The target is a lipocalin-like domain-containing protein from an unclassified Geobacter.

Target sequence: MKRSLCLITIFMLIAIGCSKPETRLIGKWKSPTVQGFVAEFNKDNTGFTSTVVPGHAGKIAAEMNKLPFKWTISKDGKIKINEDKAEYFGKLAGNTLELEVNGATVVLEKAK

Starting minibinder sequence: SAELHAERLRNLIKNNPAWREKMKRNLEKLKQLPPEVALEVILLLIVQANMSVKEFAEVLGIDEETLRKGVEAIVDDFPEFLREKAREAIAQ

Predicted complex (target, then binder):
Amino acid sequence: MKRSLCLITIFMLIAIGCSKPETRLIGKWKSPTVQGFVAEFNKDNTGFTSTVVPGHAGKIAAEMNKLPFKWTISKDGKIKINEDKAEYFGKLAGNTLELEVNGATVVLEKAK
Amino acid sequence: SAELHAERLRNLIKNNPAWREKMKRNLEKLKQLPPEVALEVILLLIVQANMSVKEFAEVLGIDEETLRKGVEAIVDDFPEFLREKAREAIAQ
């Protein structure tokens, strides 16, 4: 009796955790149209954007040019990003991330 | 958004003293690399911030002529899709 209840409870918690928007957002994102543009969202509500060029020099430059930000996400997938003194908004729709910057929308896809 | 990222970098380098000091420290670390790799990194930083060689040198206190000659020497080996923009940055 108690073992069956524990298994059901664990299963329900796993299922709930897998549906959380922040779990889907955390990770690496790449633009399919803007060459080299990447965004990473970390578990600790930090992240960064950068521009990655292939090669040894490109990796070094990308590290030096990271723009750090902090983020929050609501249950409906709306994202707020704070980068220094700037505030940006975005939307997570399935495996597509839309960032709104200066009235333009940048579409990103999950990397791997 | 690459343009936004570039304009944000440009603003930080030109107008944010803390970022500029971090950049200077990072540039000092590049001296540990082979010269051609360090120059490629520097030219990438200039191009990715939508800056010219002149602007970059002035803001960071680097000798402009030395910088220009250095990056001119490696621009033909620069990534092809950035080479036109790199030549424009060098020309200024």

All structures here are modelled rather than measured, so every effect on binding should be read as a prediction.

The first candidate puts phenylalanine in place of the binder's Leu45, in helix 3, and the modelled interface deteriorates. The leucine rests against target Ala61 and Met64, whereas the ring meets Met64 and Asn65. Although binder Met23 and Val41 also reach target Met64, leucine may fit the surface at Ala61 better. The starting design remains the running best, the basis for each candidate until one improves on it.

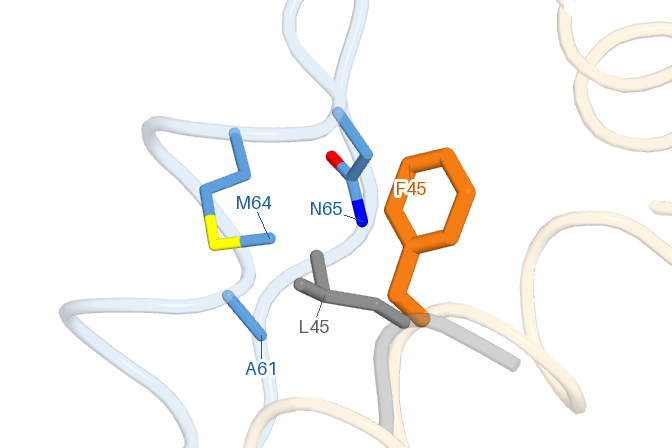
Phenylalanine (orange) in place of binder Leu45 (gray), with target Ala61, Met64 and Asn65 (blue). Throughout, dashed lines are the polar contacts of just the one model drawn; the text follows the consensus of the predictions, so the two can differ.

With leucine in place of binder Ala2 and histidine in place of Leu44, the modelled interface is essentially unchanged. Leu2, in helix 1, turns a glancing contact with target Val34 into packing against Val34 and Thr51. His44, in helix 3, keeps the leucine's contacts with target Val53, Ala57 and Ala61 and adds Gly58. The extra coverage brings no net benefit, and neither substitution is kept.

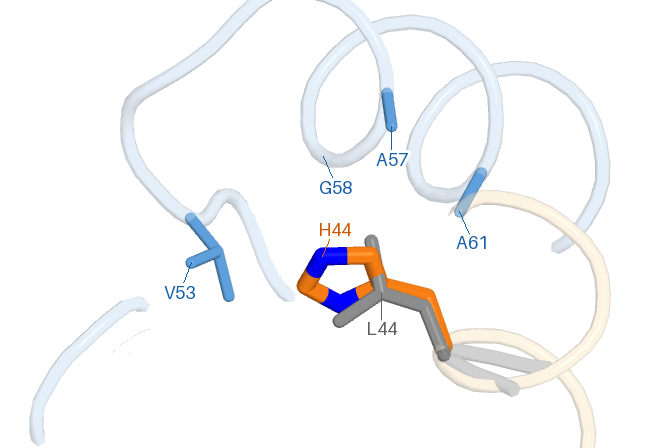
Histidine in place of binder Leu44, beside target Val53, Ala57, Gly58 and Ala61.

Methionine in place of binder Leu4, together with phenylalanine in place of Leu82, leaves the modelled interface about level. In helix 1, methionine lies against target Val101 as leucine does. In helix 6, Phe82 makes fuller contact with target Val53, but binder Phe81 loses that contact, so one ring seems simply to replace the other.

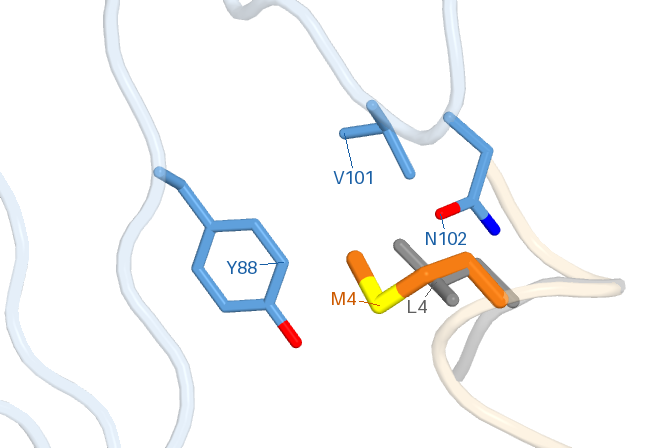
Methionine in place of binder Leu4, near target Tyr88, Val101 and Asn102.

The next candidate has lysine in place of binder Ser1 and isoleucine in place of Ala2, and the modelled interface holds steady. Ser1 only grazes target Val34, Phe37 and Val106, and lysine finds no lasting partner. Isoleucine, like alanine, merely brushes target Val34. These larger side chains leave the binder's N-terminus loosely engaged.

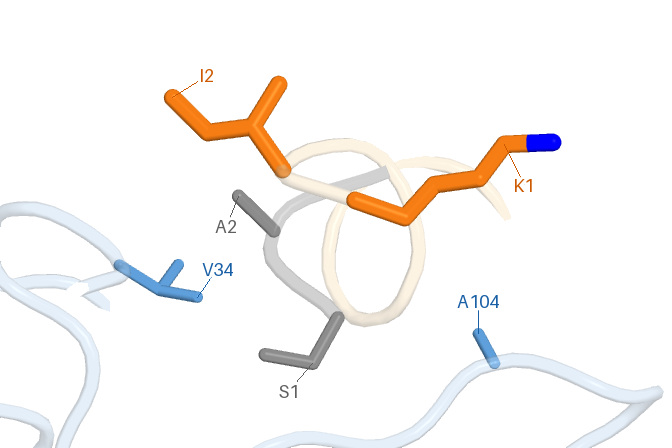
Lysine and isoleucine in place of binder Ser1 and Ala2, near target Val34 and Ala104, with the old binder overlaid on the new pose.

With leucine in place of binder His5 and alanine in place of Pro79, the modelled interface deteriorates sharply. His5, in helix 1, sits against target Phe37, Thr49, Ser50 and Leu67 and hydrogen-bonds to Thr49 and the Asn65 backbone. Leucine cannot form those bonds, and it contacts target Phe37, Val101 and Val106 instead. Binder loop position 79 and nearby Phe81 both lose target Val53, and Phe81 also leaves target Gln35. Either substitution could contribute to the decline.

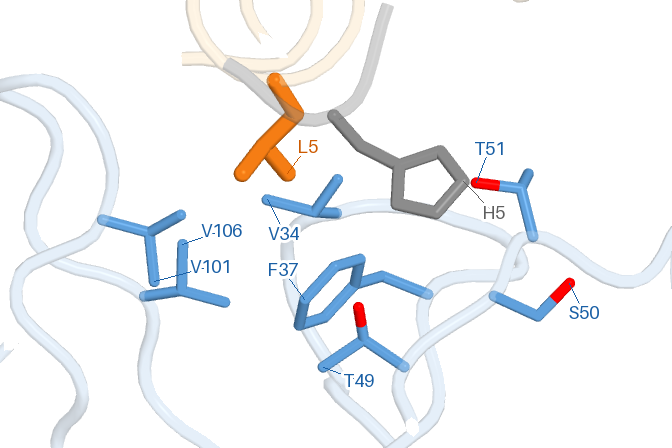
Leucine in place of binder His5, among target residues including Phe37, Thr49, Ser50, Val101 and Val106.

On its own, methionine in place of binder Leu4 makes no appreciable difference to the modelled interface. Both side chains are nonpolar and similar in size, and both touch target Val101, which probably makes them interchangeable here.

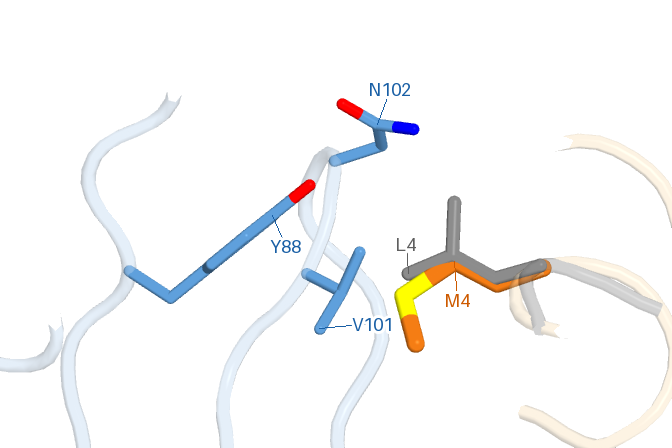
Methionine in place of binder Leu4, with target Tyr88, Val101 and Asn102.

Proline in place of binder Leu82 leaves the modelled interface much as it is. The leucine's faint contact with target Val53 disappears, as does the packing of binder Pro79 against that residue. Proline often disturbs a helix, but this peripheral site appears to tolerate it.

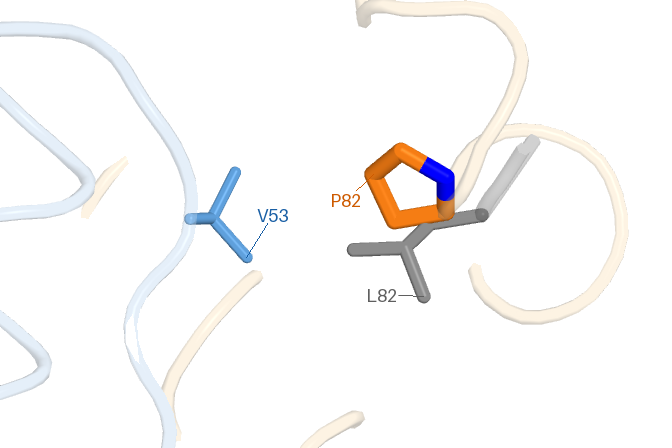
Proline in place of binder Leu82, near target Val53.

With asparagine in place of binder Leu4, the modelled interface neither improves nor deteriorates noticeably. The polar amide still lies against target Val101. Since leucine, methionine and asparagine fare alike, this contact seems to depend little on hydrophobicity.

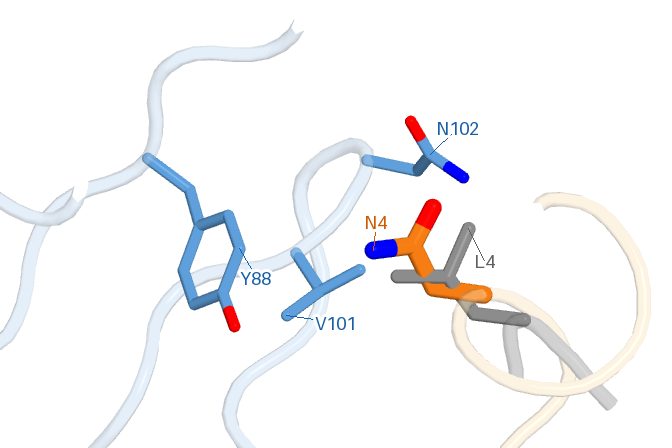
Asparagine in place of binder Leu4, beside target Tyr88, Val101 and Asn102.

Alanine in place of binder Val41, combined with methionine in place of Pro79, makes the modelled interface deteriorate severely. Val41, in helix 3, meets Ala57, Ile60 and Ala61 on a target helix, and the shorter alanine no longer reaches Ala61. Met79 does not retain the proline's contact with target Val53. Elsewhere, binder His5 loses target Thr49 and binder Trp19 loses target Leu67, although other contacts form. Looser packing between the helices is a plausible cause, but the two substitutions cannot be separated here.

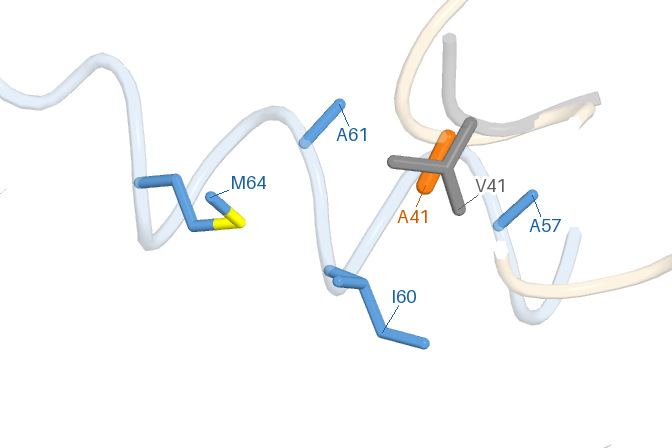
Alanine in place of binder Val41, with target Ala57, Ile60, Ala61 and Met64.

A candidate with isoleucine in place of binder Leu82 has a modelled interface on a par with the running best. Either isomer only skims target Val53. Binder Glu40 and Pro79 lose their packing on the target, while binder Gln48 gains a hydrogen bond to the target Thr51 backbone, with no evident net effect.

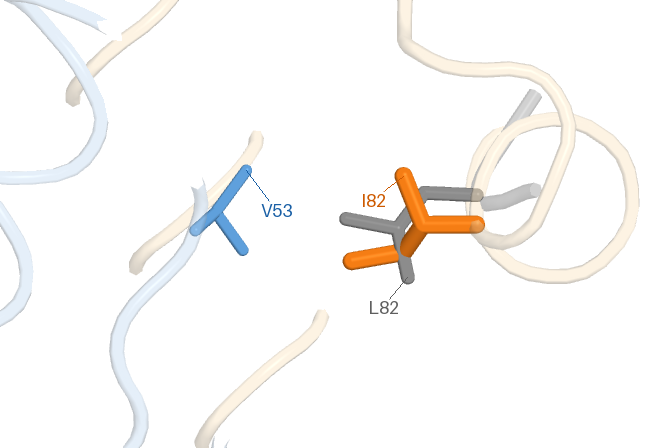
Isoleucine in place of binder Leu82, next to target Val53.

When the binder carries asparagine in place of Leu45 and tyrosine in place of Gln48, the modelled interface deteriorates. Asn45 hardly reaches target Ala61 and Met64, which the leucine covers. Tyr48, a turn further along helix 3, stays against target Thr51 but lacks the glutamine's hydrogen bond to target Asn65. The cost may come from the lost nonpolar packing, the lost bond or both.

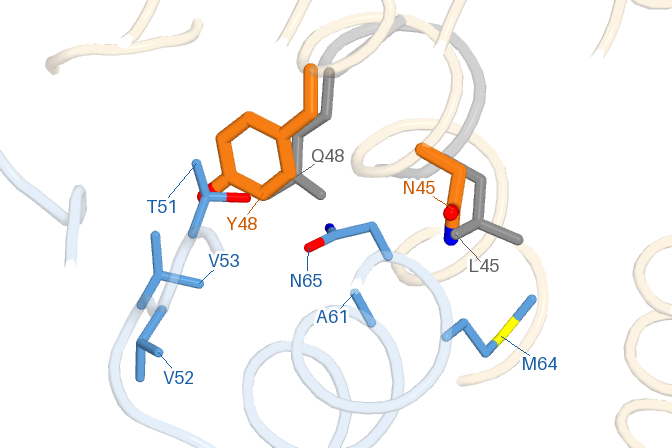
Asparagine and tyrosine in place of binder Leu45 and Gln48, with target residues including Thr51, Ala61, Met64 and Asn65.

Leucine in place of binder His5, now as the only substitution, causes the modelled interface to deteriorate. The leucine contacts target Val34, Phe37 and Val106, giving up Thr49, Ser50, Leu67 and the histidine's hydrogen bonds. Binder Leu9 also parts from target Asn65, and binder Trp19 from target Leu67. This substitution is thus harmful even with binder Pro79 intact, perhaps because it changes how helix 1 sits on the target's strands.

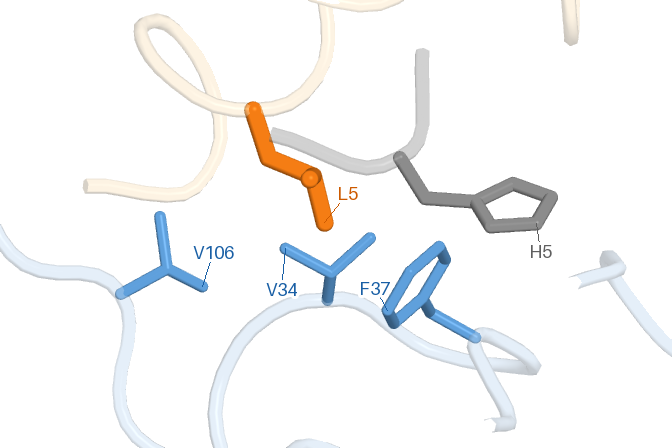
Leucine in place of binder His5, near target Val34, Phe37 and Val106, with the old binder overlaid on the new pose.

With alanine in place of binder Leu44, the modelled interface deteriorates. Leucine spans target Val53, Ala57 and Ala61, while the alanine methyl scarcely touches Ala61. Histidine covers this patch in an earlier candidate without a net penalty, so the position seems to need bulk more than leucine specifically.

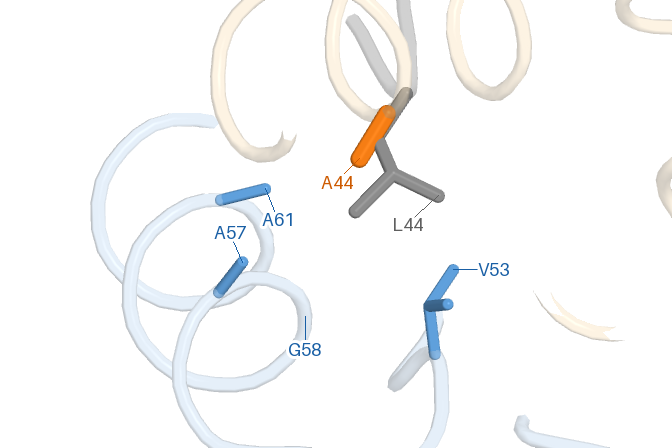
Alanine in place of binder Leu44, with target Val53, Ala57, Gly58 and Ala61.

The next candidate pairs asparagine in place of binder Leu9 with tyrosine in place of Leu30, and the modelled interface deteriorates greatly. In the running best, Leu9 of helix 1 lies against target Asn65 and Leu67, and Leu30 of helix 2 against target Met64. The candidate cannot be placed reliably on the target, so its contacts are unknown. Added polarity at position 9 or added bulk at position 30 might disrupt the packing.

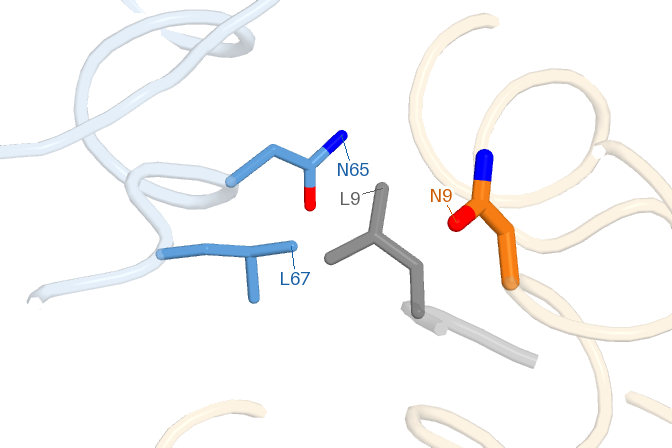
Asparagine in place of binder Leu9, near target Asn65 and Leu67, with the candidate overlaid on the earlier design's pose.

Threonine in place of binder Leu27 and glutamate in place of Gln48 together make the modelled interface deteriorate. The contacts do not explain why. Position 27, in helix 2, still grazes target Met64, and glutamate keeps both the packing against target Thr51 and the hydrogen bond to Asn65. A cost for shielding the new charge from water is one possibility.

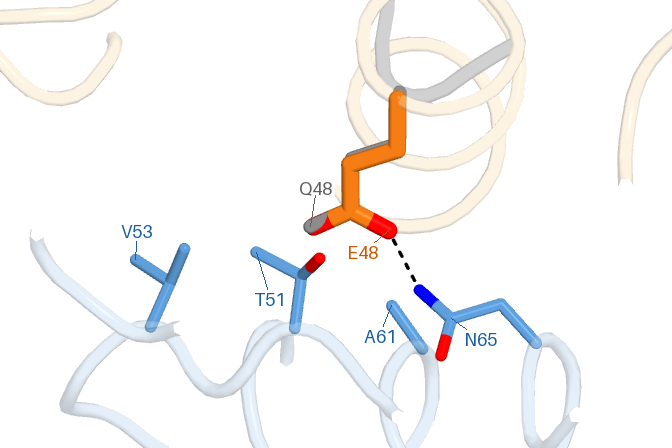
Glutamate in place of binder Gln48, among target Thr51, Val53, Ala61 and Asn65.

With lysine in place of binder Leu12 and phenylalanine in place of Leu45, the modelled interface stays about the same. Leu12, in helix 1, is only just in touch with target Leu67 and Asp84, whereas lysine lies along Leu67 and Glu83 and forms a salt bridge with Asp84. Phe45 again trades target Ala61 for Asn65. Because that phenylalanine is unfavorable alone, the lysine probably compensates for it. The starting design is still the running best.

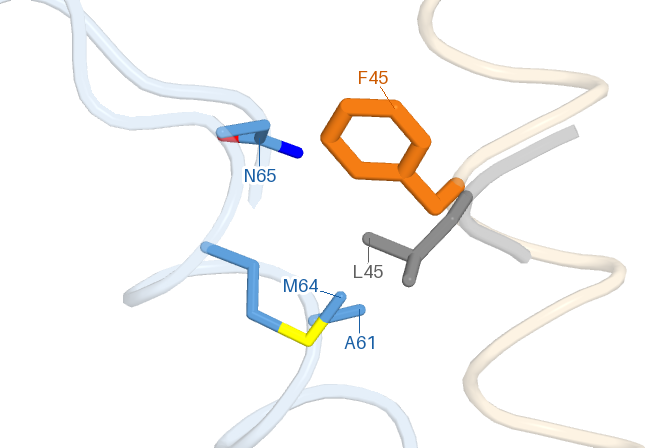
Phenylalanine in place of binder Leu45, beside target Ala61, Met64 and Asn65.

With arginine in place of binder Leu12, the modelled interface improves. Where leucine makes only marginal contact, arginine rests against target Leu67 and Asp84 and forms salt bridges with Glu83 and Asp84. Its long, positively charged side chain appears well matched to an acidic pair beside a nonpolar residue. Binder Arg8 also gains a hydrogen bond to target Thr49 and binder Leu27 settles against target Met64, while binder Pro79 leaves target Val53. This candidate becomes the running best, and Arg12 is carried forward.

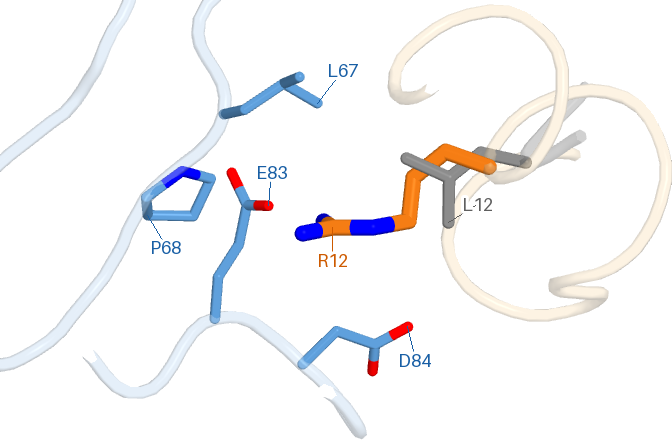
Arginine in place of binder Leu12, with target Leu67, Pro68, Glu83 and Asp84.

When this running best receives phenylalanine in place of His5 and tyrosine in place of Trp19, the modelled interface improves again. Phe5 gives up the histidine's hydrogen bonds but keeps its packing against target Phe37, Thr49, Ser50 and Leu67 and extends it to Thr51 and Asn65. Given the decline with leucine, a flat ring may matter more here than hydrogen bonding. Tyr19, in helix 2, stays against target Leu67 and adds hydrogen bonds to the backbone of target Met64 and Lys66, presumably through its hydroxyl. Binder Met23 gains target Met64, and binder Phe81 loses target Gln35. Neither substitution is tested alone, so the gain belongs to the pair, and both are kept.

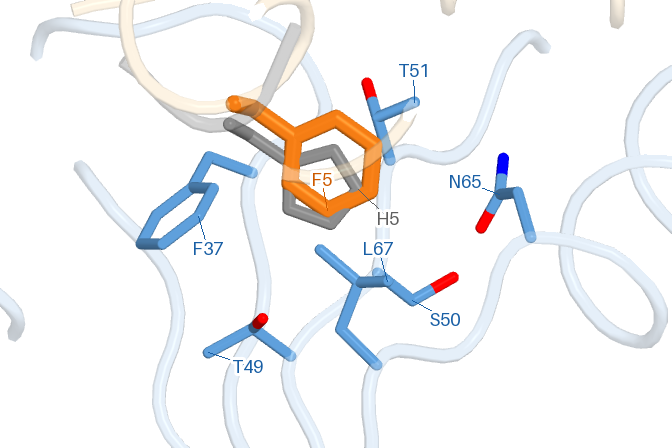
Phenylalanine in place of binder His5, among target Phe37, Thr49, Ser50, Thr51, Asn65 and Leu67.

The best design overall therefore carries Phe5, Arg12 and Tyr19. Its modelled interface is greatly improved over the start and is predicted with confidence.

Final sequence: SAELFAERLRNRIKNNPAYREKMKRNLEKLKQLPPEVALEVILLLIVQANMSVKEFAEVLGIDEETLRKGVEAIVDDFPEFLREKAREAIAQ

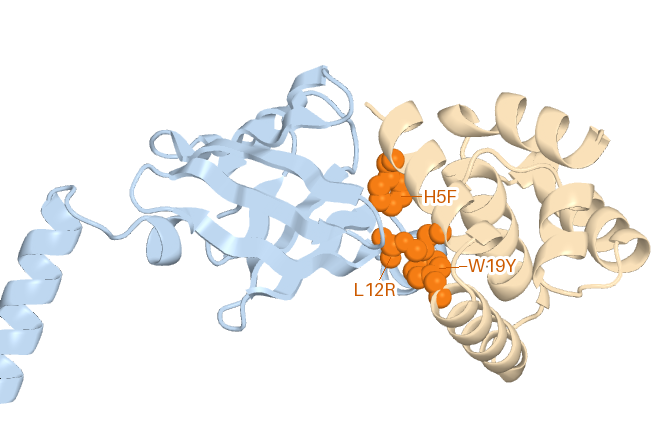
The final complex, with the target in pale blue, the binder in pale orange and the side chains that differ from the start as orange spheres.

For this target, the predictions favor an interface carried by the binder's first three helices. In helix 1, they favor an aromatic ring at position 5 against target Phe37 and Thr49 to Thr51, leucine at position 9 against target Leu67, and arginines at positions 8 and 12 facing target Glu83 and Asp84. In helix 2, they favor tyrosine at position 19, at least alongside Phe5, bonding to the target backbone at Met64 and Lys66, while nonpolar residues at positions 23, 27 and 30 gather around target Met64. In helix 3, they favor valine at position 41, a side chain of about leucine's size at 44 and leucine at 45 to cover the target helix from Ala57 to Met64, with glutamine at 48 bonding to target Asn65.

The substitutions tried at binder positions 1, 2, 4 and 82 make little predicted difference. The predictions disfavor leucine at position 5, alanine at 44 and phenylalanine at 45. They also disfavor the binder combinations Ala41 with Met79, Asn9 with Tyr30, Asn45 with Tyr48, and Thr27 with Glu48, although the share of each substitution in those pairs is unresolved.